# Residue replacements in a minibinder against a CS domain-containing protein

The target is a eukaryotic CS domain-containing protein.

Target sequence: MPLSKDDVSGIETVAHYTHDEDQAYLMLYGEGVFETIPIEADYTVGDMKLWLNFHKGKDPAEYDLVGPKGCWKMGAGSEVLGDEVVISEVMGERFENKWLMQLSLFPKKKSEASGQWESTFETIEEWVPPPPEEAWDEEDDDEEKWKKDVEKSEADN

Starting binder sequence: SRRRRRLRRLYKRLLKELLKKIREKNGEAPLTDEEVDDIIDAEFDSGLSEKEIKKKVFDILRRLAKKYKNMMHTIADIMVYIAAQ

Predicted complex (target, then binder):
Amino acid sequence: MPLSKDDVSGIETVAHYTHDEDQAYLMLYGEGVFETIPIEADYTVGDMKLWLNFHKGKDPAEYDLVGPKGCWKMGAGSEVLGDEVVISEVMGERFENKWLMQLSLFPKKKSEASGQWESTFETIEEWVPPPPEEAWDEEDDDEEKWKKDVEKSEADN
Amino acid sequence: SRRRRRLRRLYKRLLKELLKKIREKNGEAPLTDEEVDDIIDAEFDSGLSEKEIKKKVFDILRRLAKKYKNMMHTIADIMVYIAAQ
Repeated sequence: MPLSKDDVSGIETVAHYTHDEDQAYLMLYGEGVFETIPIEADYTVGDMKLWLNFHKGKDPAEYDLVGPKGCWKMGAGSEVLGDEVVISEVMGERFENKWLMQLSLFPKKKSEASGQWESTFETIEEWVPPPPEEAWDEEDDDEEKWKKDVEKSEADN
Repeated sequence: SRRRRRLRRLYKRLLKELLKKIREKNGEAPLTDEEVDDIIDAEFDSGLSEKEIKKKVFDILRRLAKKYKNMMHTIADIMVYIAAQ
């Protein structure tokens, strides 16, 4: 069920993200916006456009919301999302695990030929995270313990 | 602790890689690699909790996103990645 203007008026931004097992958060950014808000399982892309209109004065006809489906990065696999799209459904495990999610505002351009607003979205450059180092740190501690054990054994001899 | 050392190295690496990309695309950046090391080391050495340090790193990233609009998508991805750490 679509949110009303009164419903979105009560959705307040958060200053800082803090992971909460019971609350999902969505980052909205682009076109002068960089905000994080709490979201619920039944919120749609259209609901976010209403929020952006009420709180940021963004005309929903002039931009698309673009998002990654079920992953944390915007790069490959990003697409324009229709207003009817339920955010929790396209985010999948991201929403289920309450990890921070993102949608980007991407401007539309009014076509001279058709007079209609058309997407300007193009593939976004993919950021790749650094490789994990967790096991490397634990091995250092194990080496230190091993050296200590060897020194004790030699002293006993 | 090991997790604290991992996060310290991770935040340094992420910010340095981002600033390098900012330099490549914009010809300049507001921080050197040495300044990143100093900032991150100060946060970890001041007794702040992991949550407080993460908030300070997010503040840096938000400021960079506002200043370098062409980096906004990369920065958002980094923030979402850090949020899961």

All structures and binding effects are computed rather than measured.

## Trial 1: p.Met72Leu/p.Asp77Leu/p.Ile78Leu

In helix 4 of the starting binder, the initial incumbent, Met72 rests on target Phe34 and Ile78 on target Trp127. Binder Asp77 contacts target Lys73 and Trp127 and hydrogen-bonds to target Gln102 and the Met74 backbone. In this variant, predicted recognition of the target is far poorer than in the incumbent. No reliable complex emerges, perhaps because leucine cannot supply the aspartate's hydrogen bonds.

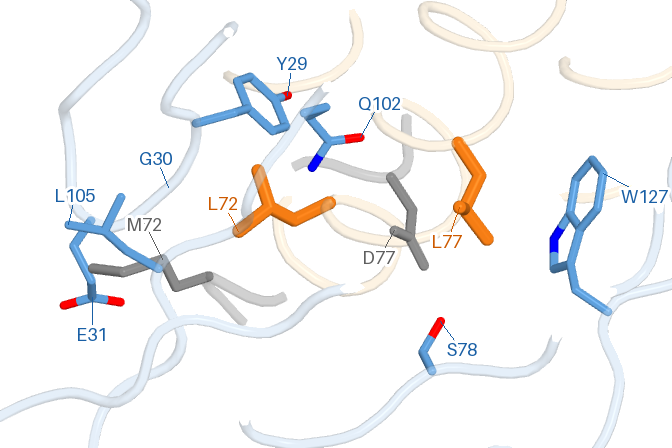
Replacements p.Asp77Leu/p.Met72Leu are shown with old side chains gray, new ones orange, and target residues, including Tyr29, Gln102 and Trp127, blue. Dashes in these pictures mark polar contacts in a single prediction; only those that persist from model to model count as bonds in the text.

## Trial 2: p.Arg2Lys/p.Arg62Ala/p.Asp77Leu

Binder Arg2 (helix 1) grazes target Asp137, while Arg62 (helix 3) hydrogen-bonds to target His16 and the Ala15 backbone and contacts Phe34. Binder Asp77 is also replaced. Due to these replacements, the modelled interaction is severely undermined. The binder finds no dependable position, and the recurring p.Asp77Leu is a suspect, though not isolated.

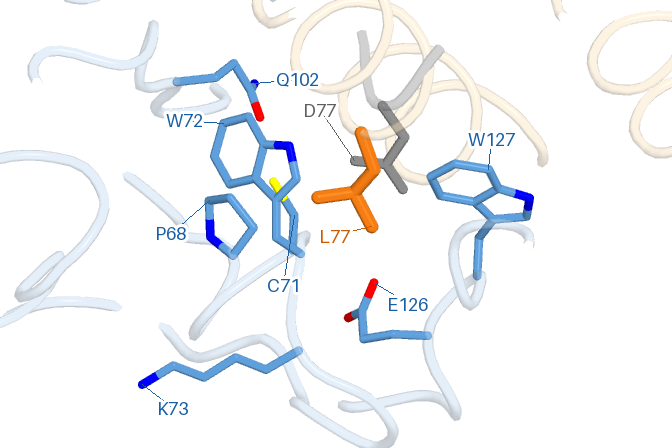
Replacement p.Asp77Leu is shown near target Lys73, Gln102 and Trp127.

## Trial 3: p.Lys55Leu/p.Phe58Leu/p.Arg62Gln

Along binder helix 3, Lys55 meets target His16, Phe58 meets target Tyr17, and Arg62 bonds to the same loop. As a result of these replacements, some predicted affinity is lost. The binder shifts, both leucines only skim the loop, and Gln62 retains just the contact with target Phe34. Looser packing on the loop may be responsible.

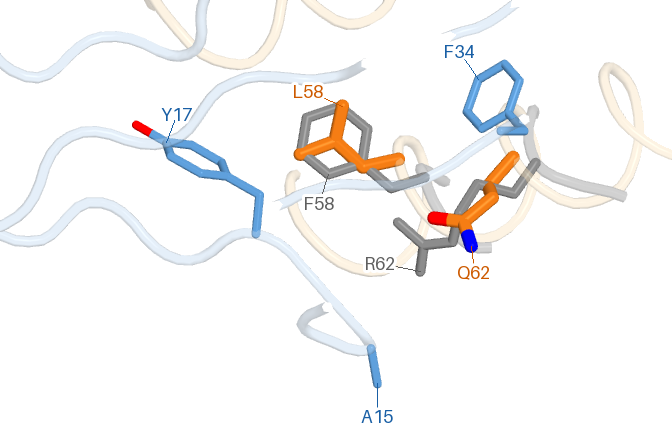
Replacements p.Arg62Gln/p.Phe58Leu appear beside target Ala15, Tyr17 and Phe34, with the old binder superposed on the new pose.

## Trial 4: p.Arg9Val/p.Val80Met/p.Tyr81Ile

Binder Arg9 (helix 1) forms salt bridges with target Glu133 and Asp137 and touches Trp136. In helix 4, Val80 sits against target Trp72, Leu100 and Gln102, and Tyr81 against target Trp72, Trp127 and Pro129. In this variant, computed recognition is far poorer. No convincing arrangement is found. Methionine may crowd the valine's site, while isoleucine lacks a ring to lay against tryptophan and proline.

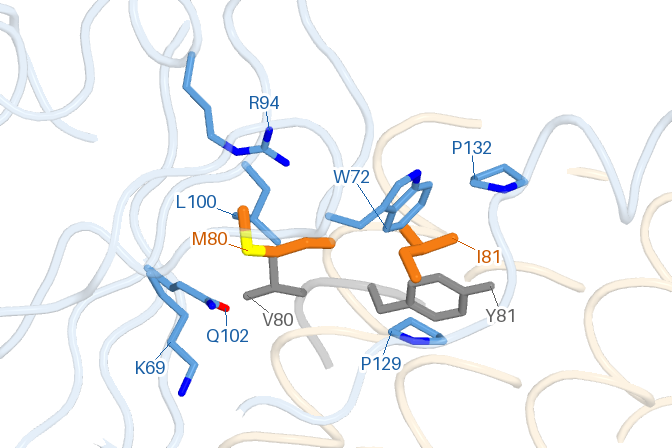
Replacements p.Val80Met/p.Tyr81Ile are shown among target Trp72, Leu100, Gln102 and Pro129.

## Trial 5: p.Met72Tyr/p.Ile78Lys

Binder Met72 and Ile78 cover target Phe34 and Trp127, respectively. Due to their replacement, the predicted interaction is greatly weakened. The complex is unresolved, possibly because tyrosine is too bulky or lysine brings a charge onto a nonpolar contact.

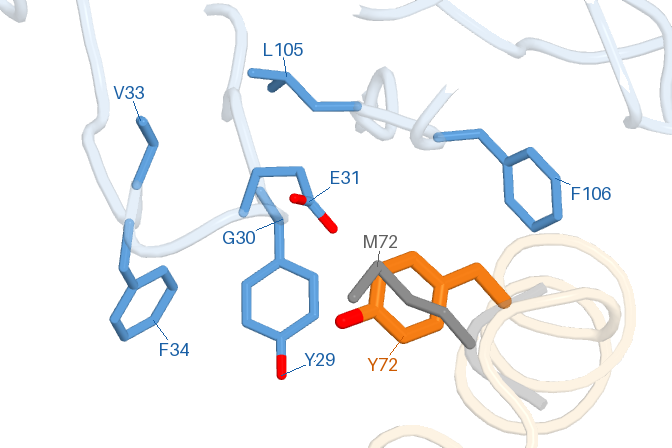
Replacement p.Met72Tyr is shown near target Tyr29, Gly30 and Phe34.

## Trial 6: p.Asp38Arg/p.Met79Lys

Binder Asp38 (helix 2) has no persistent partner, whereas Met79 (helix 4) lies against target Met27 and Phe34. As a result of these replacements, much of the expected affinity is lost. No trustworthy pose remains. Burying lysine against hydrophobic residues seems the likelier cause.

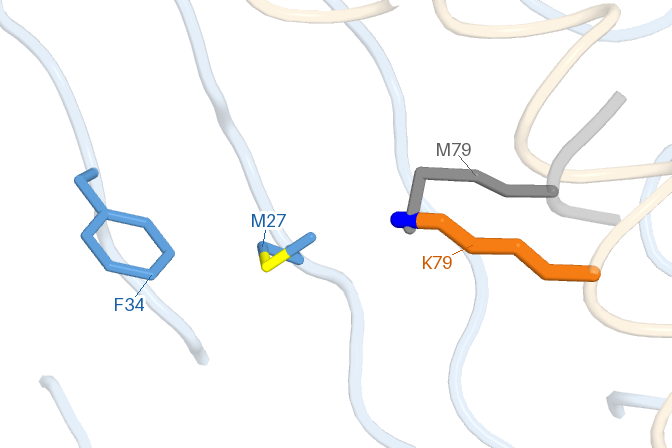
Replacement p.Met79Lys is shown beside target Met27 and Phe34.

## Trial 7: p.Leu14Phe/p.Asp77Glu

Binder Leu14 (helix 1) contacts target Trp127 and Pro130, and Asp77 bonds to target Met74 and Gln102. In this variant, predicted recognition falls far below the incumbent's. The binder cannot be placed with confidence. Both replacements keep their general chemistry but add size, suggesting limited room at one or both sites.

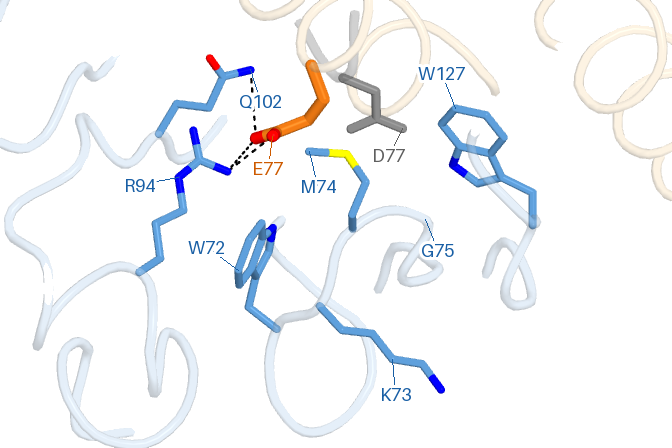
Replacement p.Asp77Glu is shown near target Lys73, Met74, Gln102 and Trp127.

## Trial 8: p.Arg62Glu/p.Met72Gln

Binder Arg62 and Met72 both touch target Phe34, and the arginine also bonds to target Ala15 and His16. Due to these replacements, the modelled interaction is reinforced, and this variant displaces the starting design as incumbent.

Binder Glu62 only brushes target Phe34, so the arginine's hydrogen bonds appear dispensable. Gln72 reaches target Tyr29 as well as Phe34, and binder His73 switches its hydrogen bond from target Tyr29 to Ser104. A slender polar side chain may suit this aromatic edge, although neither replacement is tested alone.

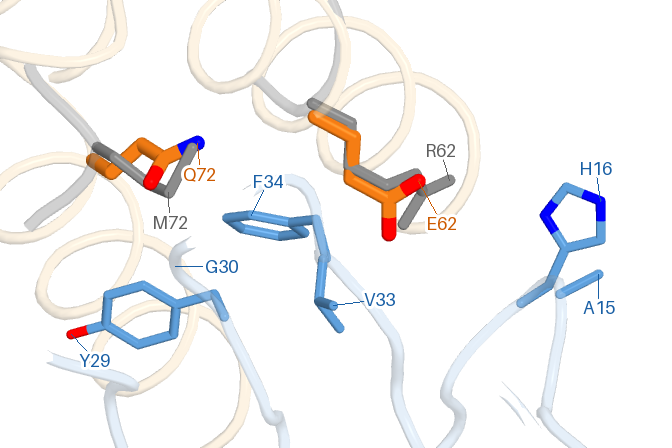
Replacements p.Met72Gln/p.Arg62Glu are shown with target Ala15, His16, Tyr29 and Phe34.

## Trial 9: p.Lys21Glu/p.Thr74Ile/p.Val80Met

Binder Lys21 (helix 1) pairs with target Glu125, Thr74 (helix 4) touches target Trp127, and Val80 adjoins target Trp72, Leu100 and Gln102. As a result of these replacements, predicted affinity drops sharply. Glu21 loses the salt bridge, while Ile74 keeps its contact. Met80 leaves target Trp72 and reaches Met27, Cys71 and Met101, and binder Asp77 loses target Lys73 and Met74. The longer methionine may disturb this neighbouring polar site.

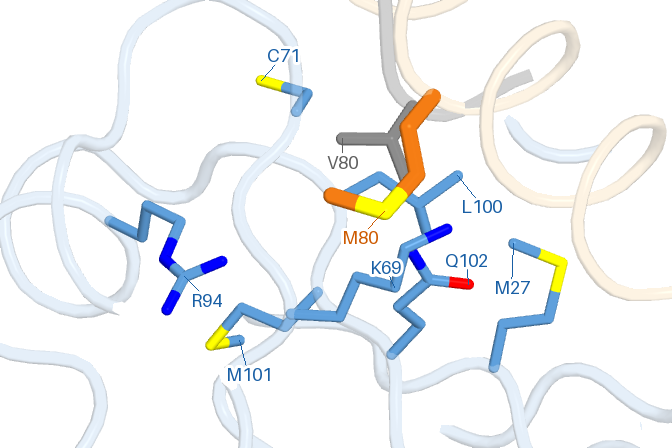
Replacement p.Val80Met is shown among target Met27, Cys71, Leu100, Met101 and Gln102.

## Trial 10: p.Arg9Tyr/p.His73Ser/p.Val80Asn

Binder Arg9 now only grazes target Trp136. His73 contacts target Tyr29, Phe106 and Ile124 and bonds to Ser104, while Val80 sits by target Trp72 and Leu100. In this variant, computed recognition is much poorer. No credible complex forms. Serine may leave a cavity, and asparagine may be too polar for the valine's site.

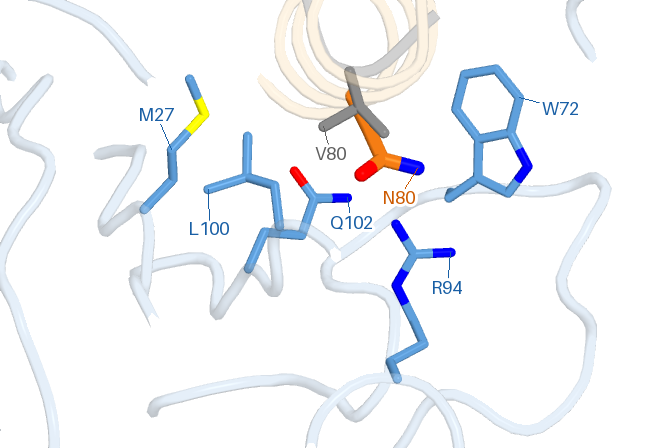
Replacement p.Val80Asn is shown near target Trp72, Leu100 and Gln102.

## Trial 11: p.Arg13Leu/p.His73Trp

Binder Arg13 (helix 1) leans on target Pro130, and His73 lies among target Tyr29, Phe106 and Ile124. Due to these replacements, the predicted interaction is heavily undermined. The pose becomes uncertain, perhaps because tryptophan overfills the histidine's site.

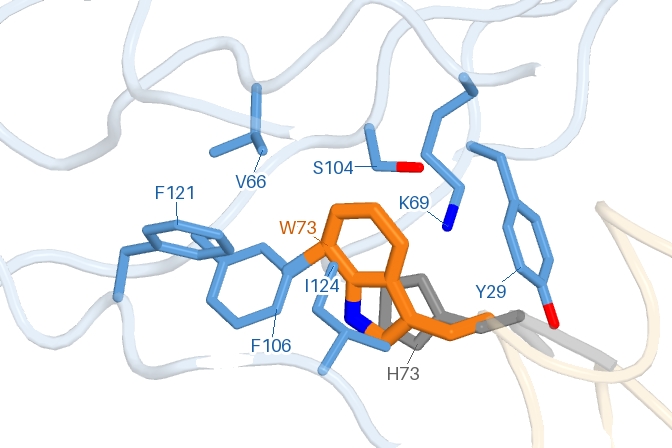
Replacement p.His73Trp is shown among target Tyr29, Ser104, Phe106 and Ile124.

## Trial 12: p.Phe58Tyr/p.Ala65Val/p.Ala83Gln

Binder Phe58 touches target Tyr17, Ala65 (helix 3) touches target Phe34, and Ala83 (helix 4) touches target Tyr17 and Leu100. As a result of these replacements, much computed affinity is lost. All three add bulk, but without a reliable structure the cause cannot be located.

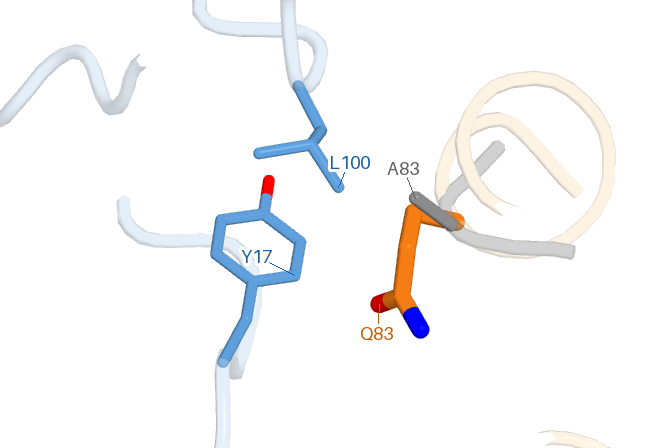
Replacement p.Ala83Gln is shown beside target Tyr17 and Leu100.

## Trial 13: p.Arg6Lys/p.Lys55Arg/p.Met79Arg

Binder Arg6 (helix 1) skims target Glu133 and Trp136, Lys55 meets target His16, and Met79 covers target Met27 and Phe34. In this variant, predicted recognition is far poorer. No clear binding mode appears. As in trial 6, a positive charge at binder position 79 probably suits its hydrophobic surroundings badly.

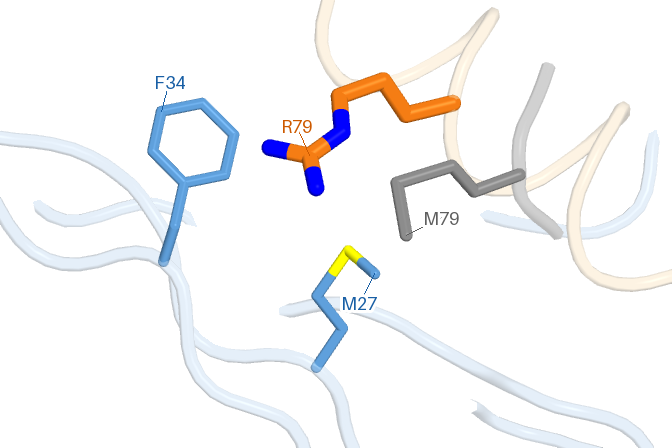
Replacement p.Met79Arg is shown beside target Met27 and Phe34.

## Trial 14: p.Arg9Gln/p.Leu10Ser/p.Thr74Lys

Binder Arg9 and Leu10 lightly touch target Trp136 and Pro130, respectively, and Thr74 rests on target Trp127. Due to these replacements, the modelled interaction is strongly undermined. Gln9 disengages, and Ser10 bonds to the target backbone at Pro132 and Glu133. Binder Lys74 leaves target Trp127, while binder Lys21 loses its salt bridge and Leu14 its proline contact. These losses plausibly outweigh the new bonds.

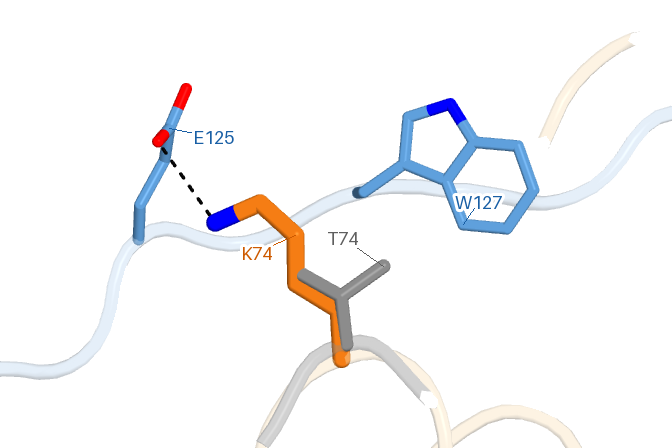
Replacement p.Thr74Lys is shown near target Glu125 and Trp127.

## Trial 15: p.Lys55Gln/p.Phe58Tyr

Binder Lys55 and Phe58 lie against target His16 and Tyr17. As a result of their replacement, predicted affinity is neither appreciably gained nor lost, and the incumbent stays. Both contacts persist, suggesting that the lysine's charge matters little and that p.Phe58Tyr alone does not explain trial 12.

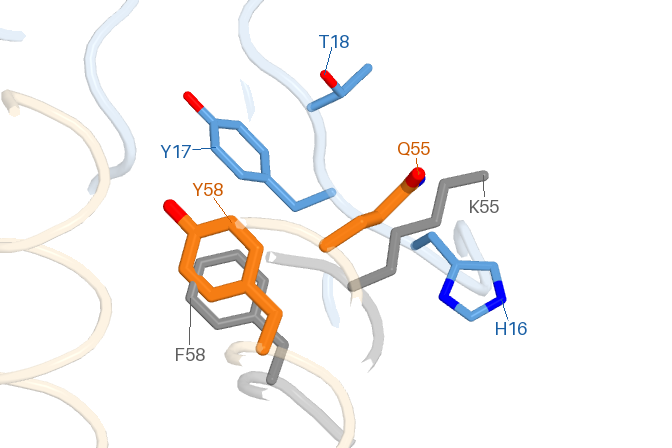
Replacements p.Lys55Gln/p.Phe58Tyr are shown with target His16, Tyr17 and Thr18.

## Trial 16: p.Arg9His/p.His73Val/p.Ala83Val

Binder Arg9 brushes target Trp136, His73 bonds to target Ser104 amid aromatic residues, and Ala83 meets target Tyr17 and Leu100. In this variant, expected recognition is much poorer. The complex is poorly defined. A third unfavorable variant lacking His73 suggests that its compact polar ring matters, although other replacements always accompany the loss.

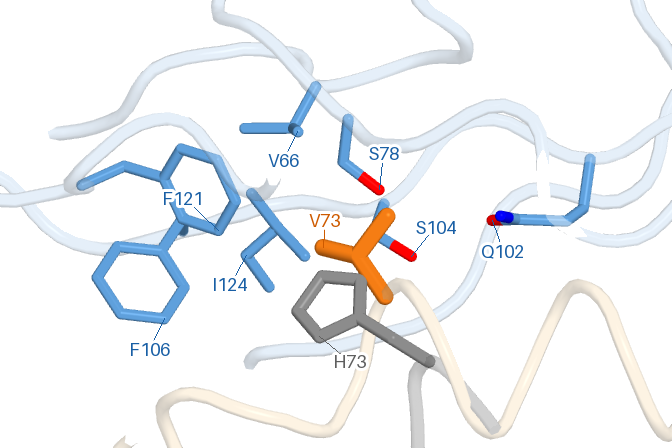
Replacement p.His73Val is shown near target Ser104, Phe106 and Ile124.

## Trial 17: p.Arg6Tyr/p.Ala65Gly/p.Lys69Glu

Binder Arg6 skims target Glu133 and Trp136, Ala65 contacts target Phe34, and loop residue Lys69 grazes target Gly32. Due to these replacements, the predicted interaction is reinforced, and all three enter the incumbent.

Tyr6 settles against target Glu133 and Trp136, whereas Gly65 and Glu69 make only marginal contact. Binder Gln72 gains a hydrogen bond to the target Gly30 backbone, and Ala76 reaches target Met27. Aromatic packing and a small adjustment of helix 4 may both contribute.

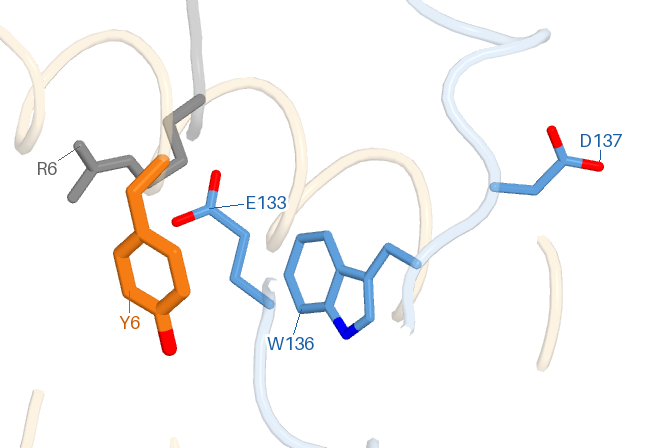
Replacement p.Arg6Tyr is shown with target Glu133, Trp136 and Asp137.

## Trial 18: p.Asp59Ala/p.Ala83Asp/p.Ala84Gln

Binder Asp59 (helix 3) hydrogen-bonds to target His16. In helix 4, Ala83 touches target Leu100, and Ala84 barely reaches target Arg94 and Trp99. As a result of these replacements, predicted affinity is gained, and the variant becomes the incumbent.

Ala59 loses its contact, but Asp83 hydrogen-bonds to target Tyr17, His19 and the Leu100 backbone, and both Asp83 and Gln84 lie against target Trp99. A short carboxylate may fit these donors better than the glutamine or valine tried earlier, though its contribution is not isolated.

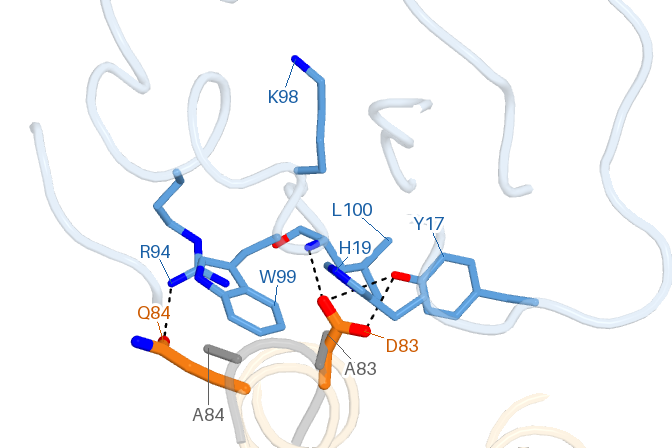
Replacements p.Ala83Asp/p.Ala84Gln are shown among target Tyr17, His19, Trp99 and Leu100.

## Final design: p.Arg6Tyr/p.Asp59Ala/p.Arg62Glu/p.Ala65Gly/p.Lys69Glu/p.Met72Gln/p.Ala83Asp/p.Ala84Gln

The best design combines trials 8, 17 and 18. It is predicted to bind far better than the starting binder, with a confidently modelled interface.

Final binder sequence: SRRRRYLRRLYKRLLKELLKKIREKNGEAPLTDEEVDDIIDAEFDSGLSEKEIKKKVFAILERLGKKYENMQHTIADIMVYIDQQ

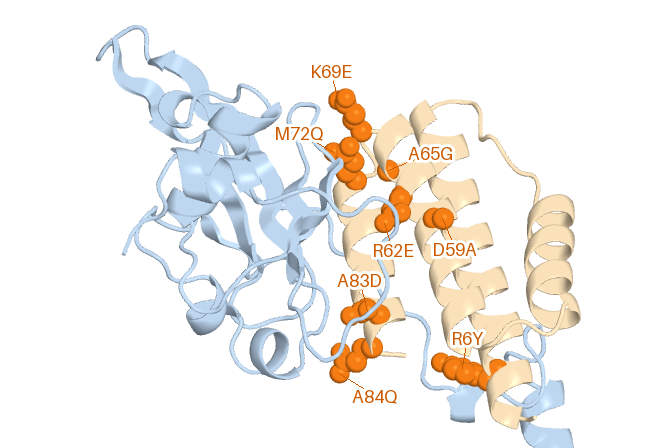
The final complex is shown with the target pale blue, the binder pale orange and the replaced side chains as orange spheres.

## What the predictions favor

Binder helix 4 carries the modelled interface. The predictions favor histidine at 73, aspartate at 77 for bonding to target Met74 and Gln102, and compact valine at 80. Binder Met79 supplies hydrophobic packing, while Thr74, Ile78 and aromatic Tyr81 surround target Trp127. On either side, glutamine at 72 and aspartate at 83 add hydrogen bonds, and glutamine at 84 adds packing.

In binder helix 1, the favored design places an aromatic ring at 6 against target Trp136, leucine at 14 against target Trp127 and Pro130, and a positive charge at 21 opposite target Glu125. Helix 3 appears more tolerant, accepting glutamine at 55, tyrosine at 58 and glutamate at 62.

The predictions disfavor replacing binder His73 or Asp77, placing positive charges at 74, 78 or 79, and making position 80 longer or polar. Because every trial combines replacements, these preferences for single positions remain inferences.